# Substitutions in a minibinder against a predicted ATPase from Prevotella denticola

A phenylalanine on a β-strand sat near the middle of this binding site, with a methionine and a valine on a neighbouring strand. The target was a predicted ATPase from Prevotella denticola, possibly a single domain of it, and the binder had 94 residues. All structures and binding verdicts here came from computation, not experiment.

Target sequence: MPGEYIRSFLLSKAVCTDTENNRIRRDKRYEEELKAMYIPASYMSVPVNERFAQIVKDKKENEIIAILKVLDPRVIDMQLVDTELLVDIGLSHRLPVNVMGDGMRKLISIILSVYSCKDGVLMIDEVDNGFHYTTMPLLWKALLTAAKANNTQVFVTSHNIDSLRGLSKVLEEDDNARFRNLVAAHKLVNDADGNLQSFRYDYEAFDYSIKQELEIR

Starting binder: GLSKFLGSYFGSSSSYAFIVINEYDKEENIEYLLQVVKSKEDPEEQERLLKMVIDIGLAMGYSYKEIKKIIEEFLKKYPDPKLREIFERILKES

A model of the two together, with the target as the first chain:
């Protein structure tokens, strides 16, 4: 029954019947975004306005604001006005998201995507691209918080061992112990026949490996 | 030192740390990800994403043979000559 797994994913376009010879055909990409999403490494093309609007309809915007306050405690509110997503940080004017630093913009894009992918799957390529290593703990904590809240399965790649140190730091804090069982790291290696295989590191193995790296450094 | 050796060993993005959050076995998620790959217009992006889906399958506990079979079955169900060409190229590289 393979077709049934995709049935709501693809079949929603079947309910949009073309009554005037193709006027209502649905874009498959919208339905794929409901169940699965991709955030590219070097690109902030995520449709933040549309995603935020839906989050507001679901009354979840305060969860987003709470996550952003960890990065910038001045954050008070977010509003979509016409076609601009604005952030209130207590100044005389609200700031458009696109004038905020690259780290904050990418964080907003990632978190809005997780919230738009409830019970779904999300791919994030090169999560650390555009972030300074000292901000990576914040990114990891925000991502873990959002993914847990939405039951989103997230697959993340990273180029950088210092990014992984950020994850280790978050998971070591007692306040974040609730995330330890949600996370695994995988090392991909070729076997003797040239086929890729994965070696899994649970939290304890991952944390130990990172600590050994830090002690040597 | 070891940190320099470890960094060299993790040279490619897909080899460094493939981090999974909410690690559960949900086979339908692979098919949903393949639909995302198929939906992209840029062949270079399709190739990048297909490689990532293969890595995801491995992280979910499937063997390389099993992942290749899943993709083959997907392409039989949803024929796509451009995506099949990309898949076959990836198979030759491995």
């Amino acid at each position: 029954m393979p077709g049934e797994y995709i049935r709501s994913f693809l079949l929603s376009k079947a309910v949009c019947t073309d009554t005037e010879n193709n006027r209502i055909r649905r874009d498959k990409r919208y339905e794929e975004e409901l169940k699965a999403m991709y955030i590219p490494a070097s690109y902030m093309s995520v449709p933040v306005n549309e995603r935020f609007a839906q989050i507001v309809k679901d009354k979840k915007e305060n969860e987003i604001i709470a996550i952003l306050k960890v990065l910038d405690p001045r954050v008070i509110d977010m509003q979509l006005v016409d076609t601009e997503l604005l952030v209130d940080i207590g100044l005389s004017h609200r700031l458009p998201v696109n004038v905020m630093g690259d780290g904050m913009r990418k964080l907003i894009s990632i978190i809005l995507s997780v919230y738009s992918c409830k019970d779904g799957v999300l791919m994030i390529d090169e999560v650390d691209n555009g972030f300074h290593y000292t901000t990576m703990p914040l990114l990891w904590k925000a991502l873990l918080t959002a993914a847990k809240a939405n039951n989103t399965q997230v697959f993340v790649t990273s180029h950088n061992i210092d990014s992984l140190r950020g994850l280790s730091k978050v998971l070591e804090e007692d306040d974040n112990a609730r995330f330890r069982n949600l996370v695994a790291a995988h090392k991909l290696v070729n076997d003797a026949d040239g086929n890729l295989q994965s070696f899994r590191y649970d939290y304890e193995a991952f944390d130990y490996s990172i600590k050994q790296e830090l002690e040597i450094r | 030192g070891l940190s320099k050796f470890l960094g060299s060993y993790f040279g490619s993005s897909s080899s460094y740390a493939f981090i999974v959050i909410n690690e559960y076995d949900k086979e339908e998620n692979i098919e949903y990800l393949l639909q995302v790959v198929k939906s992209k217009e840029d062949p270079e992006e399709q190739e990048r994403l297909l490689k990532m889906v293969i890595d995801i399958g491995l992280a979910m506990g499937y063997s390389y043979k099993e992942i290749k079979k899943i993709i083959e079955e997907f392409l039989k169900k949803y024929p796509d000559p451009k995506l099949r060409e990309i898949f076959e190229r990836i198979l030759k590289e491995s």

In the starting model, binder residues 16 to 21 formed a strand that paired with target V154 to S158 on one side and A184 to H186 on the other. Two binder helices covered the patch around that phenylalanine, target F155. Each candidate carried substitutions in the incumbent, the best binder so far, and was compared with it.

## V20→H + N29→L

The binder bearing V20→H + N29→L was predicted to stick far worse than the starting design, which remained the incumbent. On the binder strand, V20 had rested against target F155 and made a backbone hydrogen bond to A184; histidine only grazed L182 to A184. In the first helix, leucine reached target F155 but gave up the asparagine's hydrogen bond to Q153 and contact with V121. The pose moved, and binder A17 lost its pairing with target S158. Disrupted strand pairing was a plausible cause, though neither substitution was tested alone.

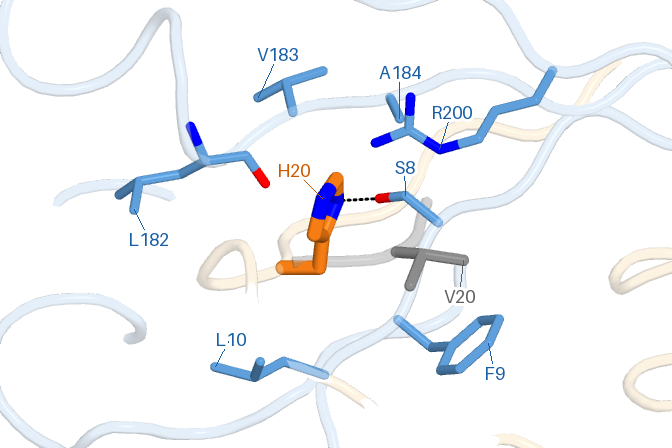
V20→H near target L182, V183 and A184, with the old binder overlaid on the new pose, the old side chain gray, the new one orange and target residues blue. Here and below, any dashes link polar atoms that lie close in one sampled model; some don't hold up in repeat predictions, and the text doesn't count them.

## F18→L

For the F18→L variant, predicted binding strength grew, and it became the incumbent. This strand residue kept its contact with target F155 and its backbone bond to H186, while letting go of T157. The binder repositioned, bringing its F10 against target L164 and Y201. A smaller hydrophobic side chain may have let the strand settle more comfortably.

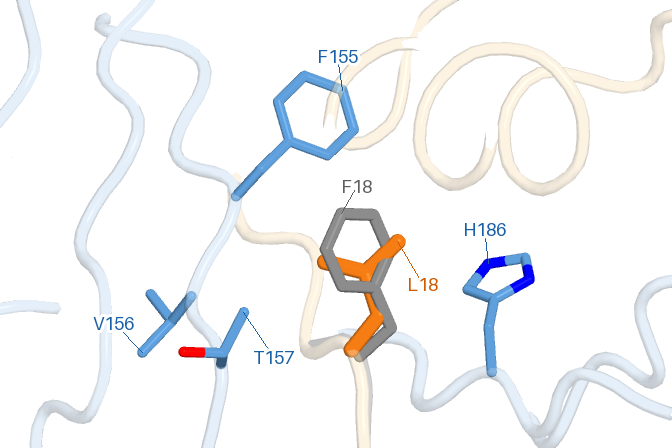
F18→L with target F155, V156, T157 and H186.

## I56→L

I56→L sharply reduced predicted binding and was dropped. From the second helix, isoleucine had touched both target M123 and F155; leucine reached only F155. The pose changed, separating binder M52 from target T157 and binder F10 from its recent partners. Since the two side chains are isomers, branching probably mattered more than size.

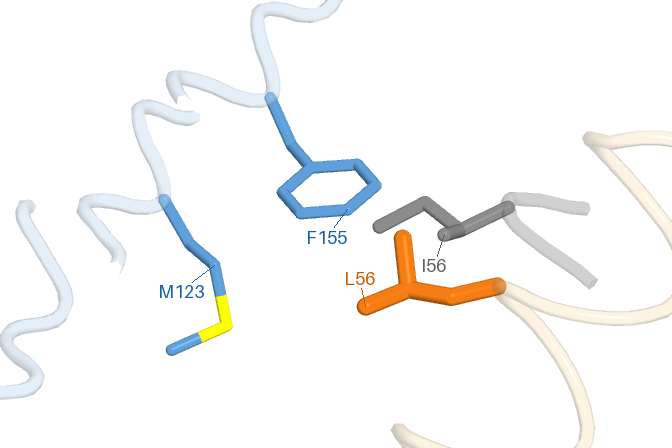
I56→L with target M123 and F155.

## Y9→V + K40→V

The computed effect of Y9→V + K40→V on binding was about nil, so the incumbent stood. Binder Y9 had lain against target E213, whereas valine merely brushed K187. Binder position 40 lost a faint contact with target Y38. Both loop positions appeared peripheral, although new contacts in the shifted pose could have offset small losses.

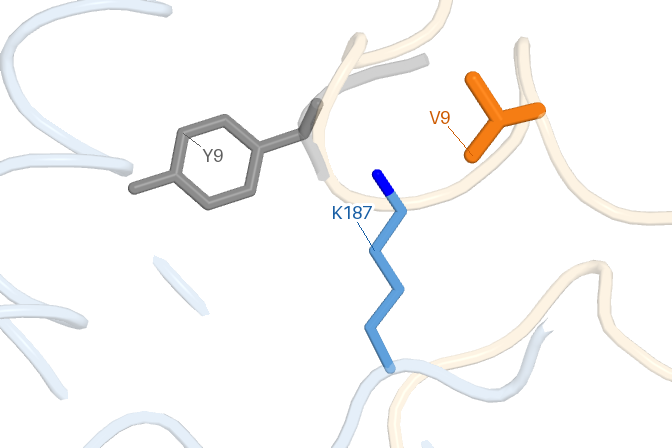
Y9→V near target K187, with the old binder overlaid on the new pose.

## Y32→R

With Y32→R, predicted affinity rose, and the substitution was carried forward. The tyrosine in the first helix had leaned on target K35. Arginine lay along target L34 and V121 and hydrogen-bonded to Q153 and the G120 backbone. Its aliphatic stem and polar tip seemed well matched to this border between hydrophobic and polar surface. The pose adjusted, and binder F10 left target L164 and Y201, suggesting those contacts were dispensable.

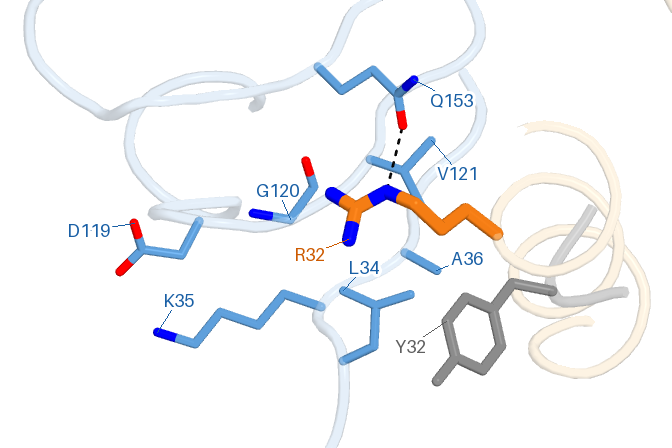
Y32→R with target L34, K35, G120, V121 and Q153.

## K4→Q + F10→M

The binder bearing K4→Q + F10→M was expected to stick about as well as the incumbent and was not kept. Neither position in the N-terminal loop held a stable target contact before or after.

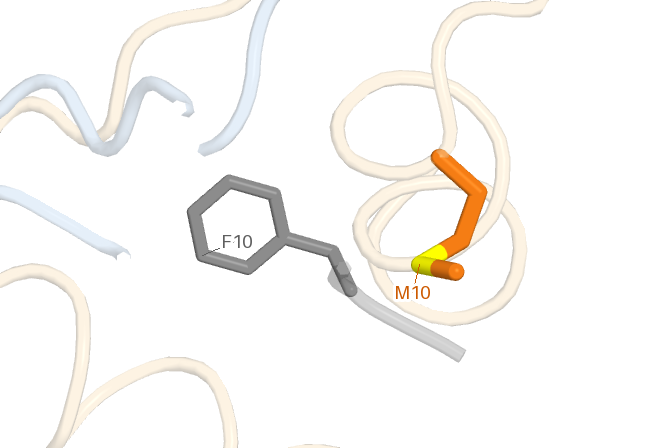
F10→M, with the old binder overlaid on the new pose and no target residue close enough to draw.

## N22→F + Q35→F

For N22→F + Q35→F, modelled binding strength increased, making this candidate the incumbent. Just past the binder strand, asparagine had hydrogen-bonded to the target T152 backbone. Phenylalanine gave up that bond but spread across target K148, N151, T152, Q153 and L182, with backbone bonds to the last two. Binder position 35 touched target L34 both before and after. Binder I21 also picked up target A147, and binder I56 regained M123. The ring's broad footprint at 22 offered a likely explanation, but the substitutions were never separated.

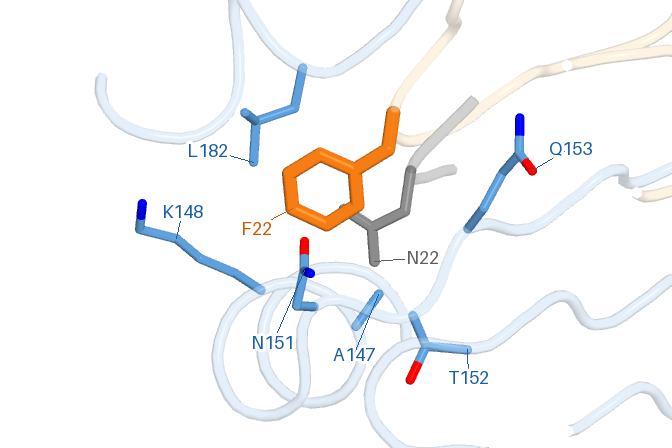
N22→F with target K148, N151, T152, Q153 and L182.

## F5→I + Y78→R

F5→I + Y78→R left predicted binding essentially as it was and was set aside. The pose moved, but neither loop position engaged the target consistently with either side chain.

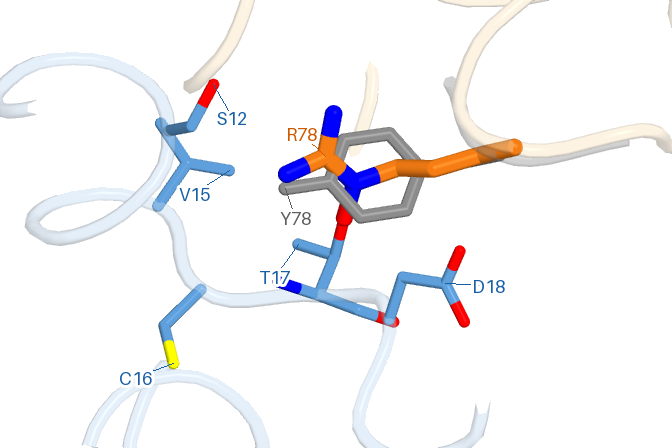
Y78→R near target S12 and V15 to D18, with the old binder overlaid on the new pose.

## V53→L

The predicted effect of V53→L was negligible, and valine stayed. This second-helix residue had only skimmed target M123, and the larger leucine made no lasting contact. A salt bridge appeared between binder E41 and target R7 without evident benefit.

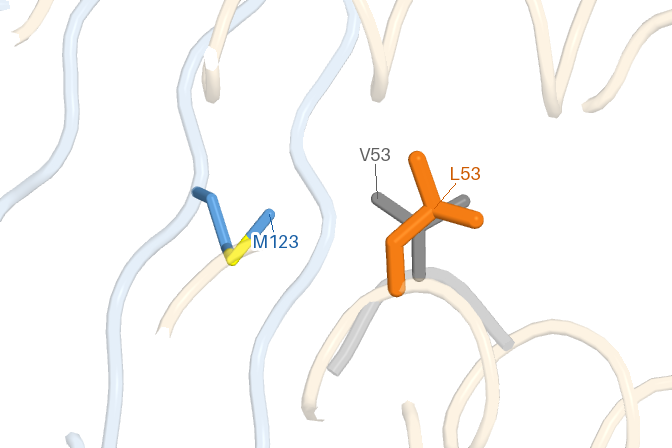
V53→L with target M123.

## Y24→Q

With Y24→Q, computed affinity stayed about where it was, so the incumbent held. The loop tyrosine had rested on target Q153, which glutamine scarcely reached. Binder R32 gained a hydrogen bond to the target D119 backbone, possibly compensating.

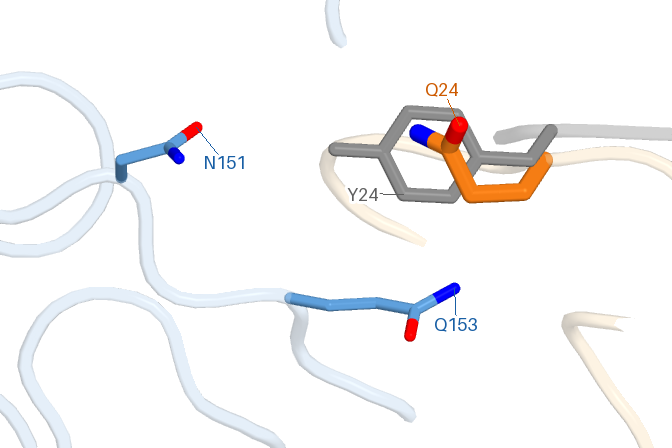
Y24→Q with target N151 and Q153.

## A17→T

The binder bearing A17→T was predicted to hold on about as well as the incumbent and was not adopted. Threonine preserved this strand position's backbone bond to target S158 and contact with L164, and also touched K187. The backbone pairing may have counted for more than the side chain.

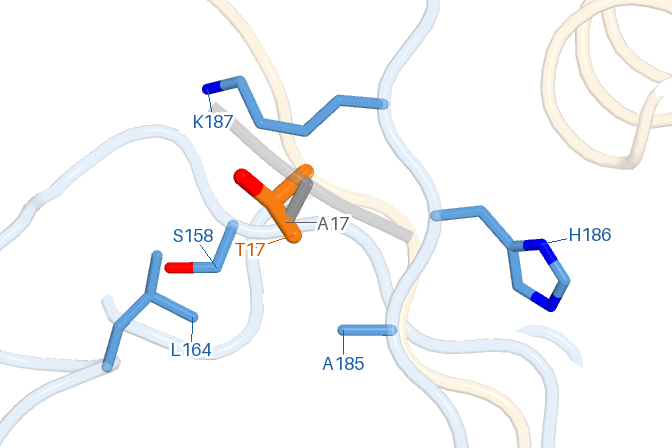
A17→T with target S158, L164 and K187.

## Y24→M

For Y24→M, predicted binding strength persisted, and tyrosine was retained. Methionine took over the contact with target Q153, and binder R32 again reached the target D119 backbone. Together with the glutamine result, this suggested that position 24 did not need a ring.

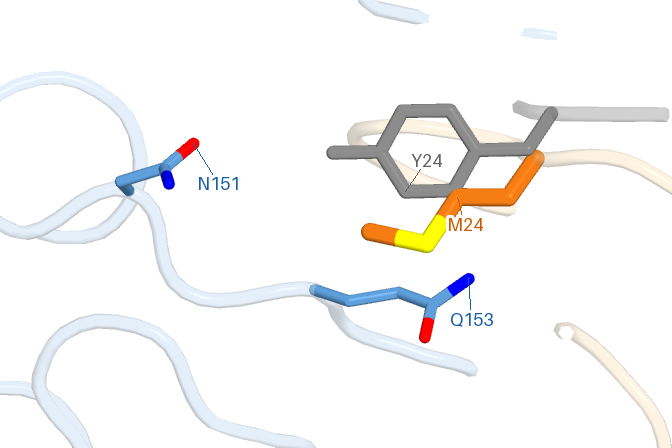
Y24→M with target N151 and Q153.

## F10→Q

F10→Q made no real difference to modelled binding and was not kept. Neither side chain had a steady partner on the target, consistent with this loop position tolerating methionine earlier.

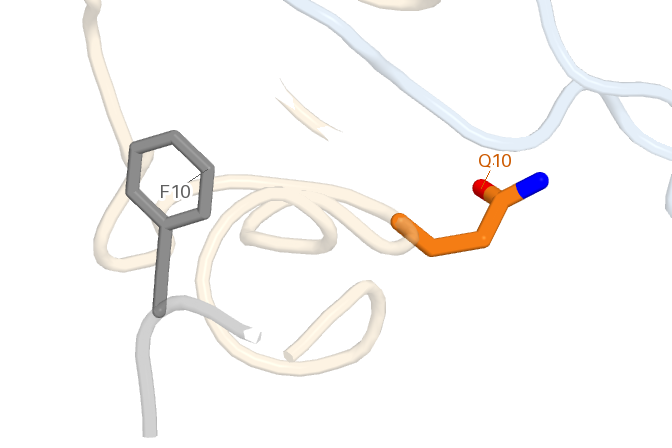
F10→Q, with the old binder overlaid on the new pose and no target residue close enough to draw.

## E31→V

The predicted effect of E31→V was strongly unfavorable, and it was discarded. The glutamate had no stable target contact, yet the variant could not be placed reliably on the target, so contacts did not explain the result. Valine, a poorer helix former, might have unsettled the helix carrying binder R32.

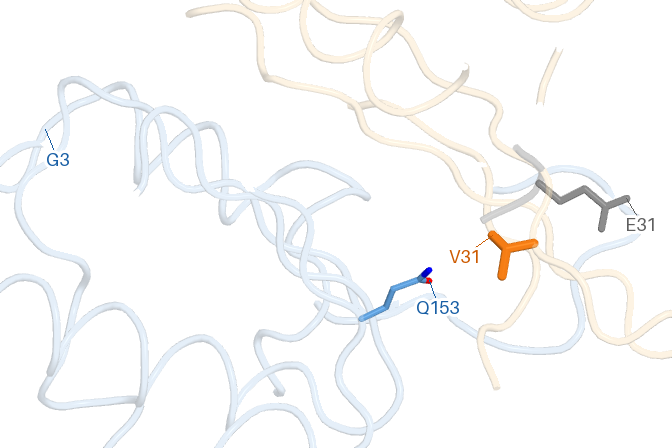
E31→V with target G3 and Q153.

## L2→K + F5→K

With L2→K + F5→K, expected affinity hardly moved, and the incumbent remained. Binder position 2 lost its contact with target N190, while position 5 stayed unengaged. Binder Y9 gained a hydrogen bond to target D125. The N-terminal loop seemed able to trade contacts at little cost.

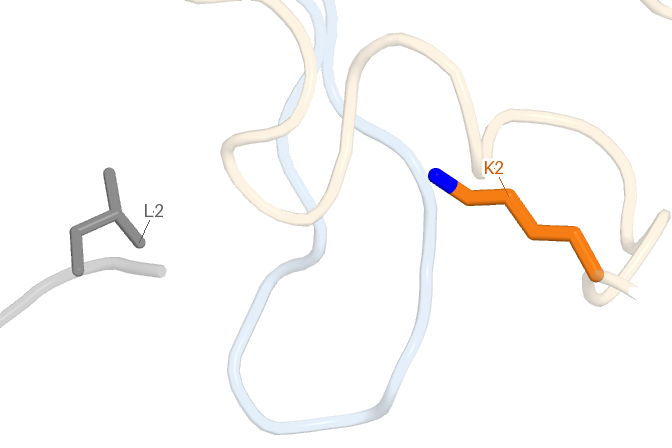
L2→K, with the old binder overlaid on the new pose and no target residue close enough to draw.

## A17→F

The binder bearing A17→F was predicted to stick about as well as the incumbent, so alanine stayed. The ring extended over target S158 to I161 and K187 while preserving the L164 contact and the backbone bond to S158. As with threonine, added contact brought no clear gain, perhaps because much of this surface was polar.

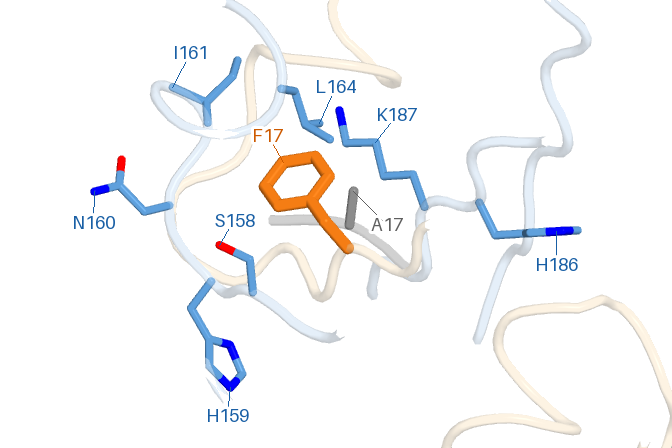
A17→F with target S158 to I161, L164 and K187.

## F22→Y + E41→Y

For F22→Y + E41→Y, computed binding strength held steady, and neither was adopted. Tyrosine at 22 reproduced the phenylalanine's contacts, its hydroxyl finding no new partner. The previously unengaged loop position 41 now lay against target R7 and hydrogen-bonded to it, with no net advantage for the pair.

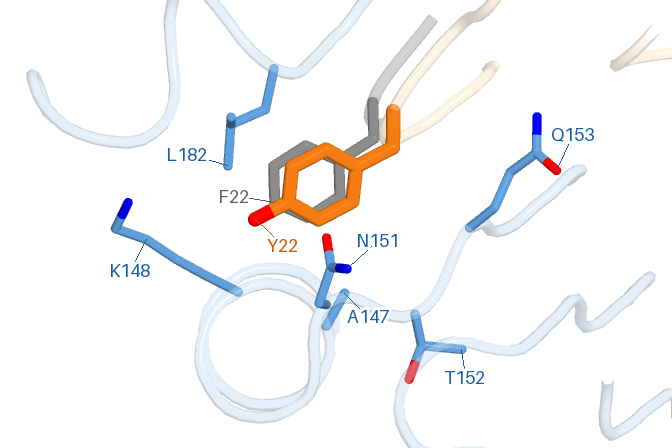
F22→Y with target K148, N151, T152, Q153 and L182.

## L2→E + Y16→L

L2→E + Y16→L left predicted binding much as before and did not replace the incumbent. Glutamate lost the contact with target N190. At the start of the binder strand, leucine exchanged the tyrosine's contact with target H159 for one with T157 and a backbone bond to L188. The gains and losses may have balanced.

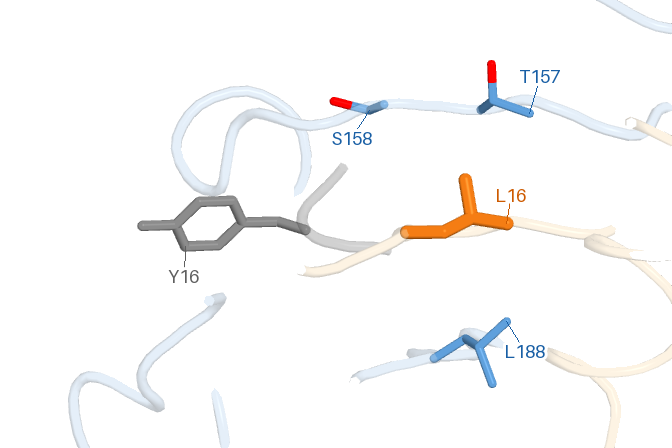
Y16→L near target T157, S158 and L188, with the old binder overlaid on the new pose.

## What the predictions favored at this site

The best design carried F18→L + Y32→R + N22→F + Q35→F. Its predicted binding was far better than that of the starting design, and its interface was modelled with confidence.

Final binder: GLSKFLGSYFGSSSSYALIVIFEYDKEENIERLLFVVKSKEDPEEQERLLKMVIDIGLAMGYSYKEIKKIIEEFLKKYPDPKLREIFERILKES

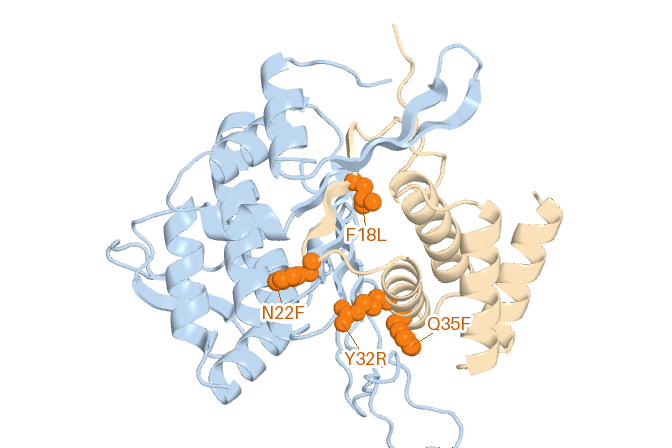
The final complex, with the target pale blue, the binder pale orange and side chains that differ from the start shown as orange spheres.

The predictions favored a binder strand at positions 17 to 21, paired with the target on both edges. On one face, binder I19 and I21 met hydrophobic target residues including W140, L143, L144 and L167, though neither isoleucine was varied. On the other, binder L18 and V20 joined L33, I56 and M60 around target F155. Leucine was preferred to phenylalanine at 18, and isoleucine to leucine at 56.

At the rim, the models favored arginine at binder position 32, combining packing with hydrogen bonds to target G120 and Q153. They also favored an aromatic ring at 22, although that gain came together with phenylalanine at 35. Binder positions 17 and 24 and the N-terminal loop tolerated varied side chains, and extra peripheral contacts brought little.

The substitutions to avoid, by prediction, were V20→H + N29→L, which disturbed strand pairing, I56→L, which altered the hydrophobic fit, and E31→V, which was costly even without a steady target contact to lose.